A minibinder against a thiamine-binding protein domain

The starting design was a 92-residue minibinder that laid one helix, flanked by strands, against a thiamine-binding protein domain-containing protein from the Bacteroidota/Chlorobiota group. All structures and all gains, losses and ties described here were computed, not measured.

Target sequence: MDEKVISAEVSFIPIETNNYFEDVNEVLQIIKNAGIQYEINSFSTIVFGEKTKVFGLLRTIFDAMDVNSKFILVAKISNTCGCKIKN

Starting binder sequence: GDDDDVNLTVRVRIRKGDEEVTRTLKVTGPKDKKAKNKGVLLKSKFVAVDANGNPVEVDIEITADDPNVSAELLTAAVSAAQSVVVKYILDN

Predicted structure:
């Protein structure tokens, strides 16, 4: 079965941090380097990709930040992408 | 350096029943010379729900006095505002 393209709205909320920018920017760099489409917004970052890649990205963020920080990772996940197909 | 950084002011007002708390904090990050964001960058009002199911009204306002605000810095400021709300819910 072919994997469909899905979407997720991801928010990373660090808790008990000395530098919000460094923590959030680290997560944003992970998203940027995931090889899937993304849009960074004020409240969240929207990602679009195959189901396995989107869930894998969420796991990668959690594992990377879990080493030295406390946080809440929030995701709204849709089985539709709402994205436009570009050639 | 101070010339290389932008400060965002994050103001969070939280209302639960008859109680109201206001927190103000600053989030600092590097300038983005290509960005043109100034003044009130975000105003958001929403209702959250605490662990007991009670409504918590939230007002967030983020302002800057420098236009060189990156998307990353604004995202970090919003995350800081959300962290204030989460801490309030956990403590109350």
């Amino acid at each position: 079965m072919d994997e469909k393209v899905i979407s997720a709205e991801v928010s990373f909320i660090p808790i008990e941090t000395n530098n919000y920018f460094e923590d959030v920017n680290e997560v944003l760099q992970i998203i940027k380097n995931a090889g899937i489409q993304y849009e960074i917004n004020s409240f969240s970052t929207i990602v679009f990709g195959e189901k396995t890649k989107v869930f894998g990205l969420l796991r990668t963020i959690f594992d990377a930040m879990d080493v030295n920080s406390k946080f809440i990772l929030v995701a709204k996940i849709s089985n539709t992408c709402g994205c436009k197909i570009k050639n | 350096g101070d010339d290389d950084d932008v400060n965002l002011t994050v103001r969070v007002r939280i209302r639960k029943g008859d109680e109201e708390v206001t927190r103000t904090l600053k989030v600092t990050g590097p300038k983005d010379k290509k960005a043109k964001n100034k003044g009130v960058l975000l105003k958001s009002k929403f209702v959250a729900v605490d662990a007991n199911g009670n409504p918590v009204e939230v007002d967030i306002e983020i302002t800057a006095d420098d236009p060189n605000v990156s998307a990353e810095l604004l995202t970090a400021a919003v995350s800081a505002a959300q962290s204030v709300v989460v801490k309030y819910i956990l403590d109350n």

Along the binder's helix, E72, L73, T75, A76 and A80 met a helical surface of the target formed by Y20, F21, V24, L28 and K32. Binder L74 and V78 lay against the target loop carrying S42 and F43, while S79, Q82 and S83 met target residues F12 to P14, and V86 reached target I72. From the binder's strands, V27 and P30 touched target Y20 and F21, and L42 and S44 touched target F43. Each round mutated the best binder so far, called the parent.

Round 1 tested L42A, and the predicted verdict was an equivalent binder. This position on the binder's third strand rested against target F43 as either leucine or alanine, so the longer side chain seemed to add little. The parent was kept.

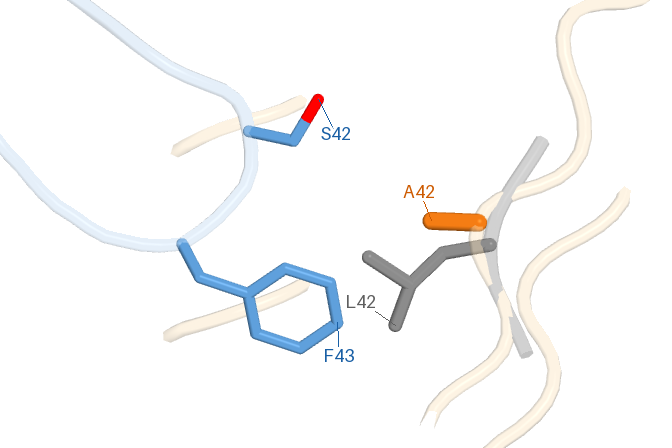
L42A beside target S42 and F43, with the old side chain in gray, the new one in orange and target residues in blue. Each close-up shows one of several predicted models, with close polar atoms joined by dashes; some don't hold up in repeat predictions, and the text doesn't count them.

Round 2 introduced G29P/A80M, and predicted binding deteriorated relative to the parent. Binder G29, on the second strand, had grazed target F21, and A80 on the helix had sat against target Y20. The variant could not be placed with confidence and was dropped. Proline may have distorted the strand, or methionine may have crowded the tyrosine, but the two were not separated.

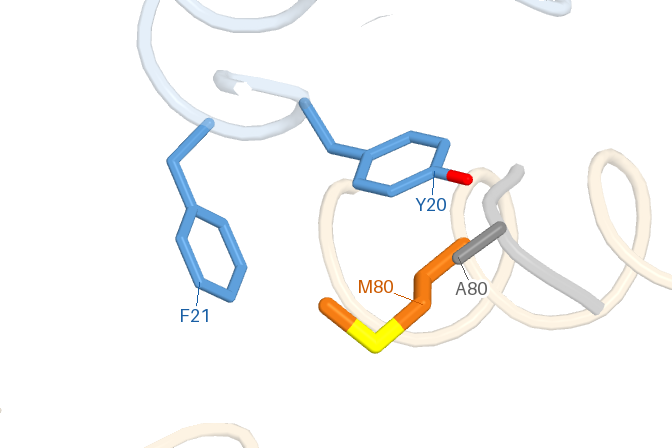
A80M with target Y20 and F21.

The round 3 binder, with A76W, was expected to bind less avidly than the parent. The alanine's methyl group had nestled among target Y20, F21 and V24. No reliable binding mode emerged with tryptophan, whose double ring probably did not fit there, and alanine stayed.

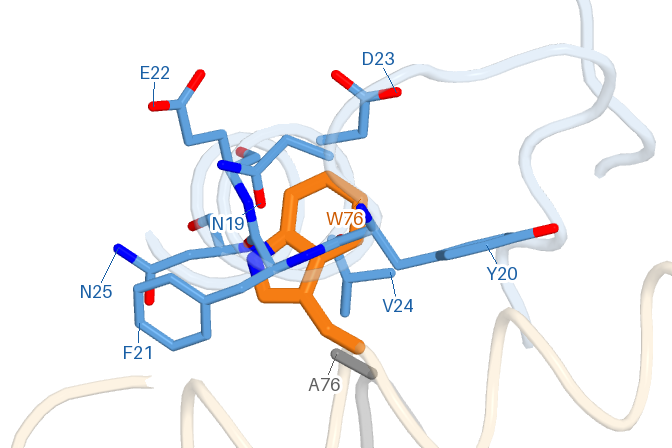
A76W laid onto the parent's pose, with target residues including Y20, F21 and V24.

With S79A applied in round 4, predicted binding was enhanced. The serine on the binder's helix had hydrogen-bonded to the backbone of target F12, whereas alanine only brushed target F12, I13, P14 and V24. A methyl group may have suited these nonpolar surroundings better than a hydroxyl, and alanine also favors a helix. This variant became the parent.

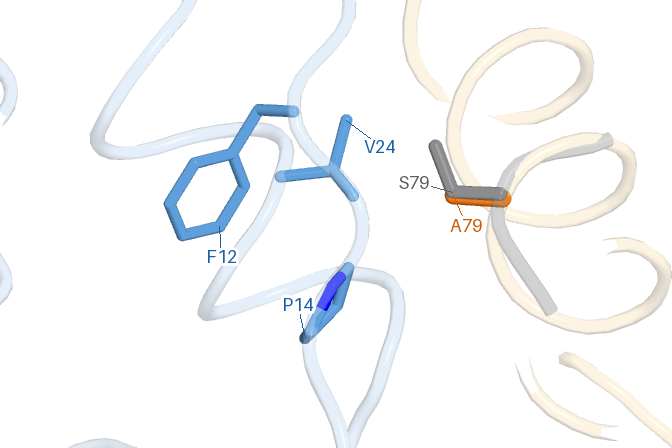
S79A with target F12, P14 and V24.

In round 5, the prediction was that L73D/A76H would make binding far weaker. Binder L73 had leaned on target F21, and A76 on F21 and V24, but the variant had no dependable pose. A charge beside the phenylalanine and a ring in a tight space were both plausible causes. Neither mutation was kept.

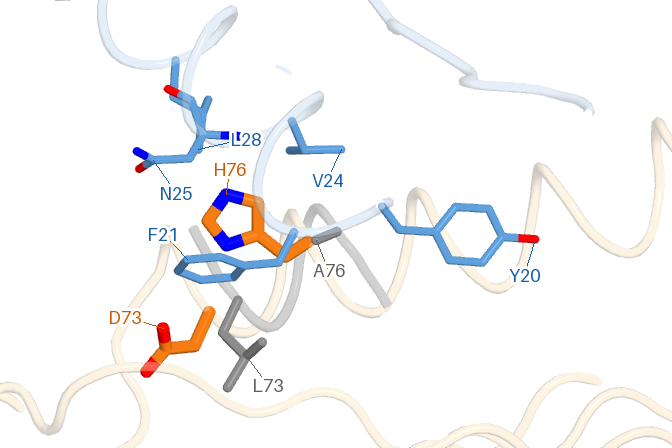
L73D/A76H with target Y20, F21, V24, N25 and L28.

In round 6, A80I greatly hindered predicted binding and was set aside. The alanine had lain against target Y20, and with isoleucine the model found no convincing arrangement of the complex. A larger, branched side chain may have held the helix away from the tyrosine.

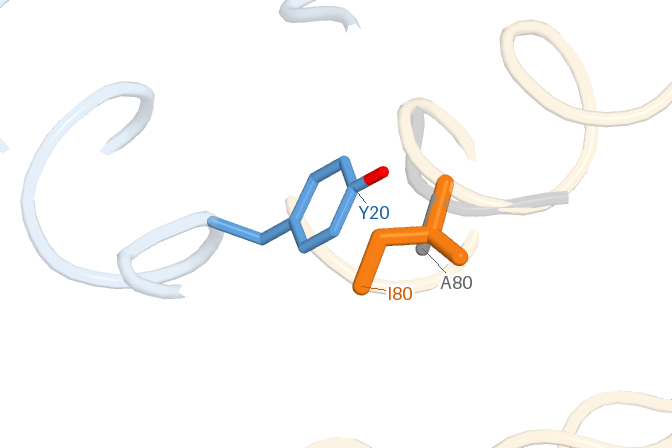
A80I with target Y20.

Round 7 tested Q82K, and the predicted verdict was a much improved binder. The glutamine had simply rested on target I13. Lysine kept that contact and added hydrogen bonds to target S11 and the backbone of target F43, although binder T75 lost its bond to the backbone of target N41. Lysine's long nonpolar stem apparently covered the isoleucine while its amine reached polar partners beyond. The variant became the parent.

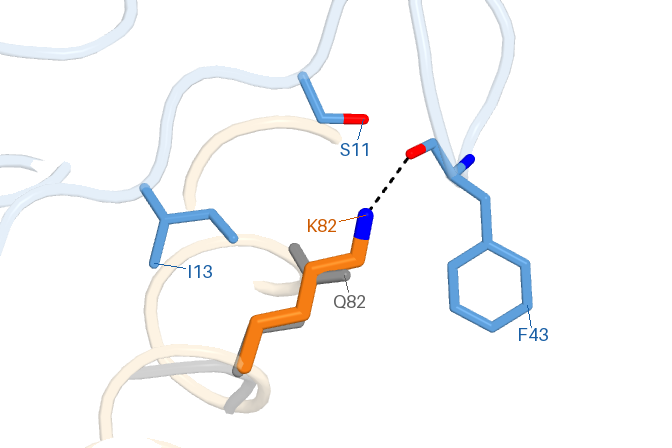
Q82K with target S11, I13 and F43.

Round 8 introduced L73K, and modelled binding declined. Lysine still lay against target F21, as leucine had, so the contacts alone did not explain the loss. A flexible, charged side chain may have been a poorer cover for the aromatic ring. Leucine was retained.

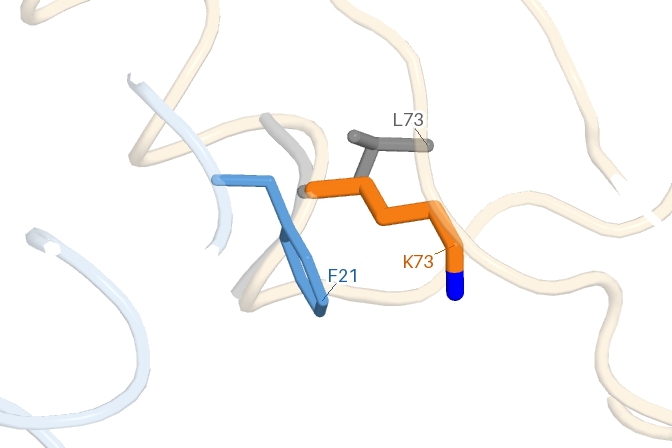
L73K with target F21.

Round 9 returned to A80I, now alongside K82, and this binder was expected to bind far less avidly than the parent. This time there was a pose, with isoleucine against target Y20, but binder V78 lost contact with target S42. The extra bulk may have shifted the helix, and A80 was kept.

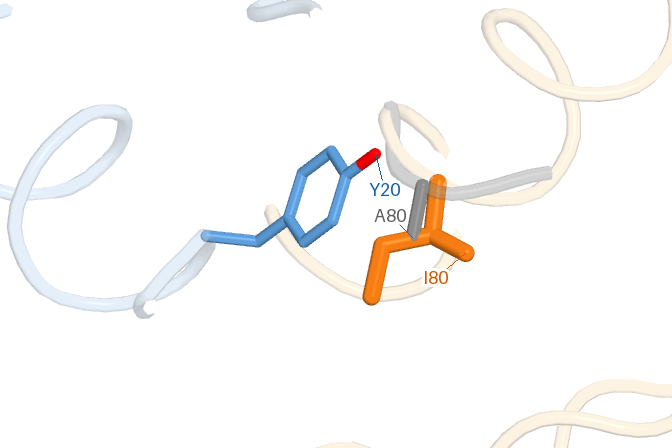
A80I in the K82 binder, with target Y20.

With V78L applied in round 10, computed binding was reduced. Valine had fitted against target S42 and F43, whereas leucine scarcely reached F43, and binder K82 lost its hydrogen bond to that residue's backbone. A new salt bridge between binder K87 and target E16 did not make up the difference. The shorter valine seemed to match this loop better, and it stayed.

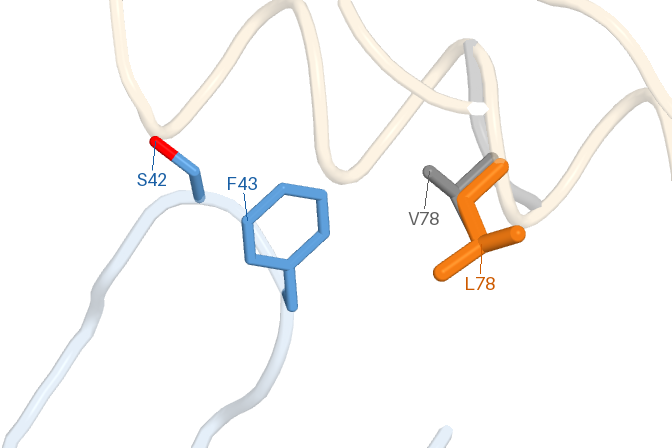
V78L with target S42 and F43.

In round 11, the prediction was that L73F would make binding weaker. Phenylalanine met target F21 just as leucine had. Binder T75 regained its bond to the backbone of target N41, but binder S83 lost a hydrogen bond to target Y20, suggesting that the ring had nudged the helix. The parent was unchanged.

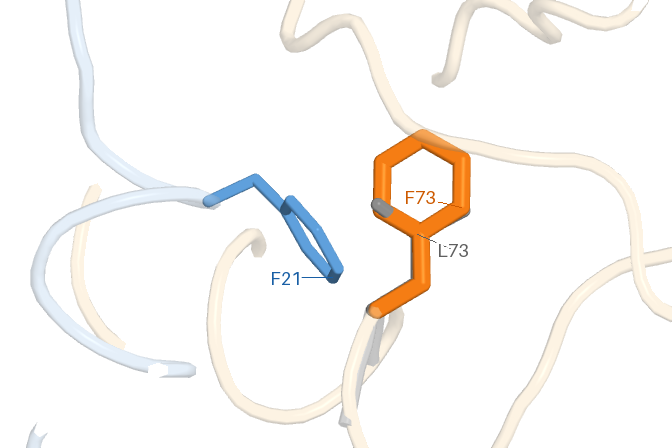
L73F with target F21.

In round 12, A76R severely hindered predicted binding and was discarded. Where alanine had tucked against target F21 and V24, arginine left the binder without a credible pose. Its charge would be costly to bury, but the result with uncharged tryptophan suggested that size was also a problem.

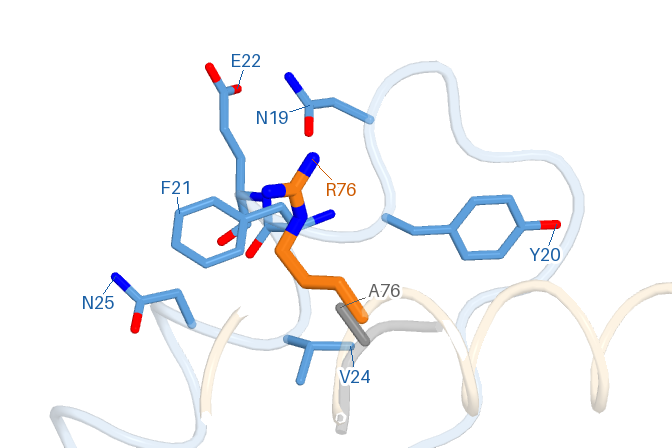
A76R laid onto the parent's pose, with target residues including Y20, F21 and V24.

Round 13 tested D66S/K82Q, and the predicted verdict was a badly impaired binder. Binder position 66, in a loop, made no lasting target contact as either residue. Glutamine at 82 kept target I13 but gave up the bonds to target S11 and F43, while binder T75 recovered its bond to target N41. Because this reversed round 7, losing the lysine was the likely cause. Neither mutation was carried forward.

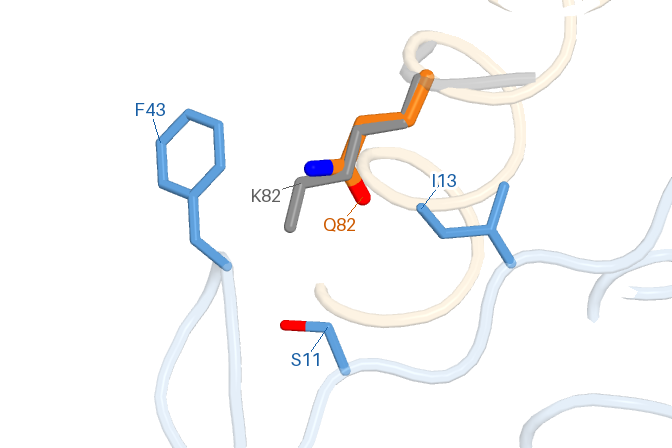
K82Q with target S11, I13 and F43.

Round 14 introduced K82G, and predicted binding deteriorated sharply. Glycine made neither of the lysine's hydrogen bonds and hardly touched target I13, and binder V78 came away from target S42. Glycine also tends to destabilize helices, which may have added to the loss. K82 remained.

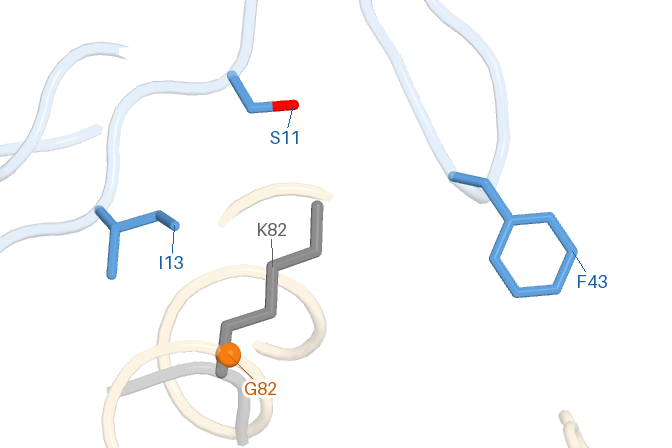
K82G with target S11, I13 and F43.

The round 15 binder, with K16R/T75Q, was expected to bind more avidly than the parent. Position 16, on the binder's first strand, had no persistent target contact before or after. Binder T75 had rested on target V24 and L28, whereas glutamine lay along target S42, F43 and S44, hydrogen-bonding to T45 and the backbones of N41 and S44. An amide can both donate and accept hydrogen bonds, which plausibly suited this loop, but neither mutation was tested alone. Both entered the new parent.

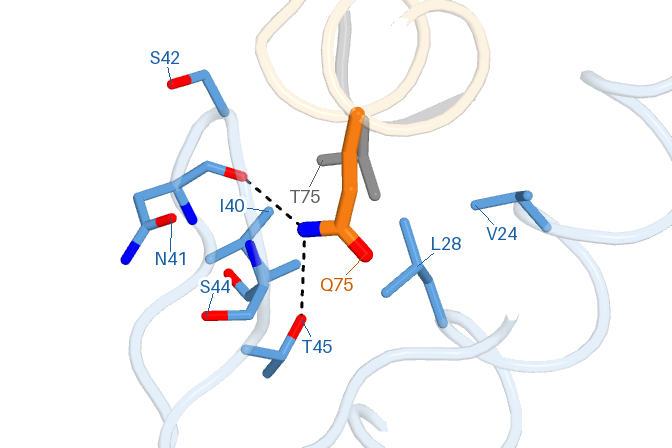
T75Q with target V24, L28, I40, N41, S42, S44 and T45.

With A76E applied in round 16, predicted binding was greatly reduced. The alanine's fit against target F21 and V24 gave way to an uncertain pose. Glutamate probably brought too much bulk to this nonpolar spot, along with a charge that prefers water, and it was rejected.

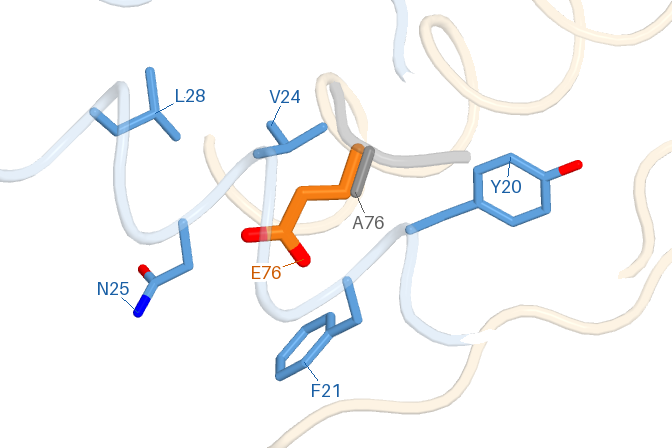
A76E with target Y20, F21, V24, N25 and L28.

In round 17, the prediction was that E72W would make binding about the same. The binder's glutamate had touched target L28 and formed a salt bridge with target K32. Tryptophan instead spread across target N25, L28, Q29, K32 and I40, so broader packing apparently offset the lost charge pair. With no clear gain, E72 stayed.

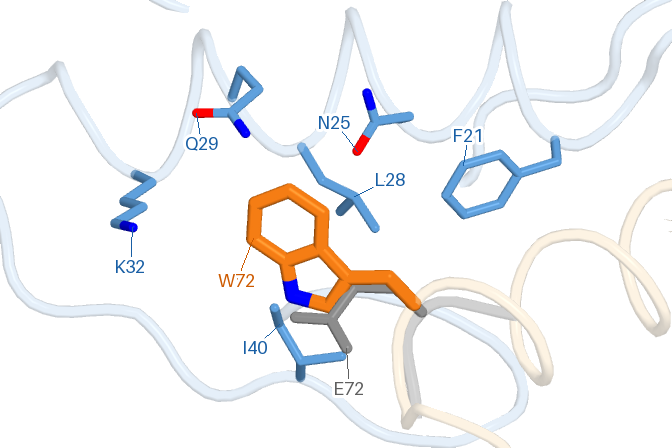
E72W with target F21, N25, L28, Q29, K32 and I40.

In round 18, A76Q strongly hindered predicted binding and was not adopted. Glutamine in place of the alanine against target F21 and V24 again left no trustworthy pose. Since glutamine is neutral, charge could not explain all the losses here. The common feature was a side chain larger than alanine.

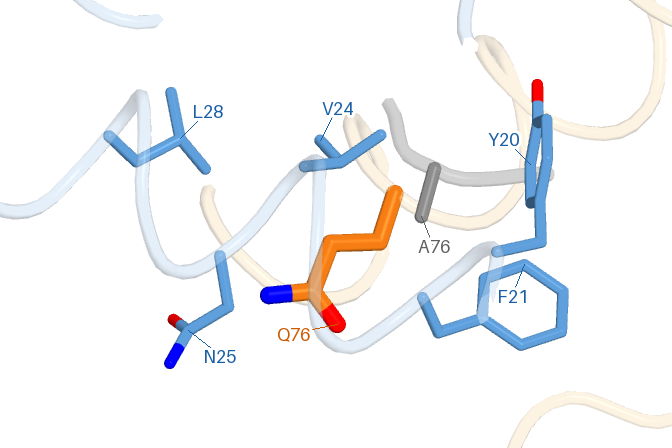
A76Q with target Y20, F21, V24, N25 and L28.

Round 19 tested S44T, and the predicted verdict was an equivalent binder. The serine on the binder's third strand had only skimmed target F43, and threonine made no consistent contact. Little seemed to depend on this position, and the parent was kept.

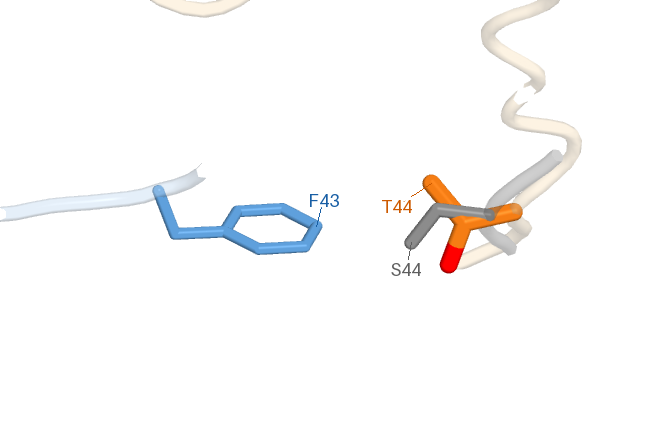
S44T with target F43.

The best design was the round 15 binder, carrying K16R/T75Q/S79A/Q82K. It had a confidently modelled interface and was predicted to bind far better than the start.

Final binder sequence: GDDDDVNLTVRVRIRRGDEEVTRTLKVTGPKDKKAKNKGVLLKSKFVAVDANGNPVEVDIEITADDPNVSAELLQAAVAAAKSVVVKYILDN

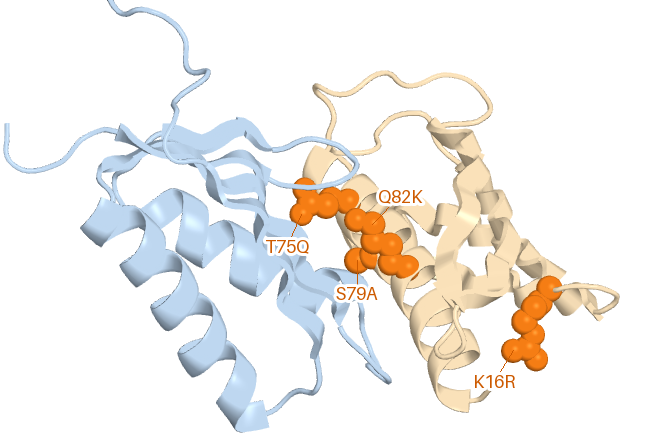
The whole final complex, with the target in pale blue, the binder in pale orange and the side chains that differ from the start as orange spheres.

The predictions favored a binder helix with small side chains where it pressed closest to the target. Alanine was preferred at binder 76, against target F21 and V24, and at 80, against target Y20. Alanine also beat serine at 79. Beside these, the model preferred leucine at 73 over lysine or phenylalanine for covering target F21, and valine at 78 over leucine beside target F43.

Toward the target's S11 and its N41 to T45 segment, the predictions favored long side chains with hydrogen-bonding tips. Lysine at binder 82 had the clearest support. It held target I13 and the F43 backbone in the final model, although its S11 bond was no longer evident. Glutamine at 75 bonded along the same segment, but its predicted benefit was seen only together with K16R. Binder S83, bonded to target Y20 and the P14 backbone, was never varied.

Binder position 72 accepted either a salt bridge or broad aromatic packing, and strand positions 42 and 44 tolerated the modest changes tried. On these predictions, the main things to avoid were added bulk at 76 or 80 and the loss of lysine at 82.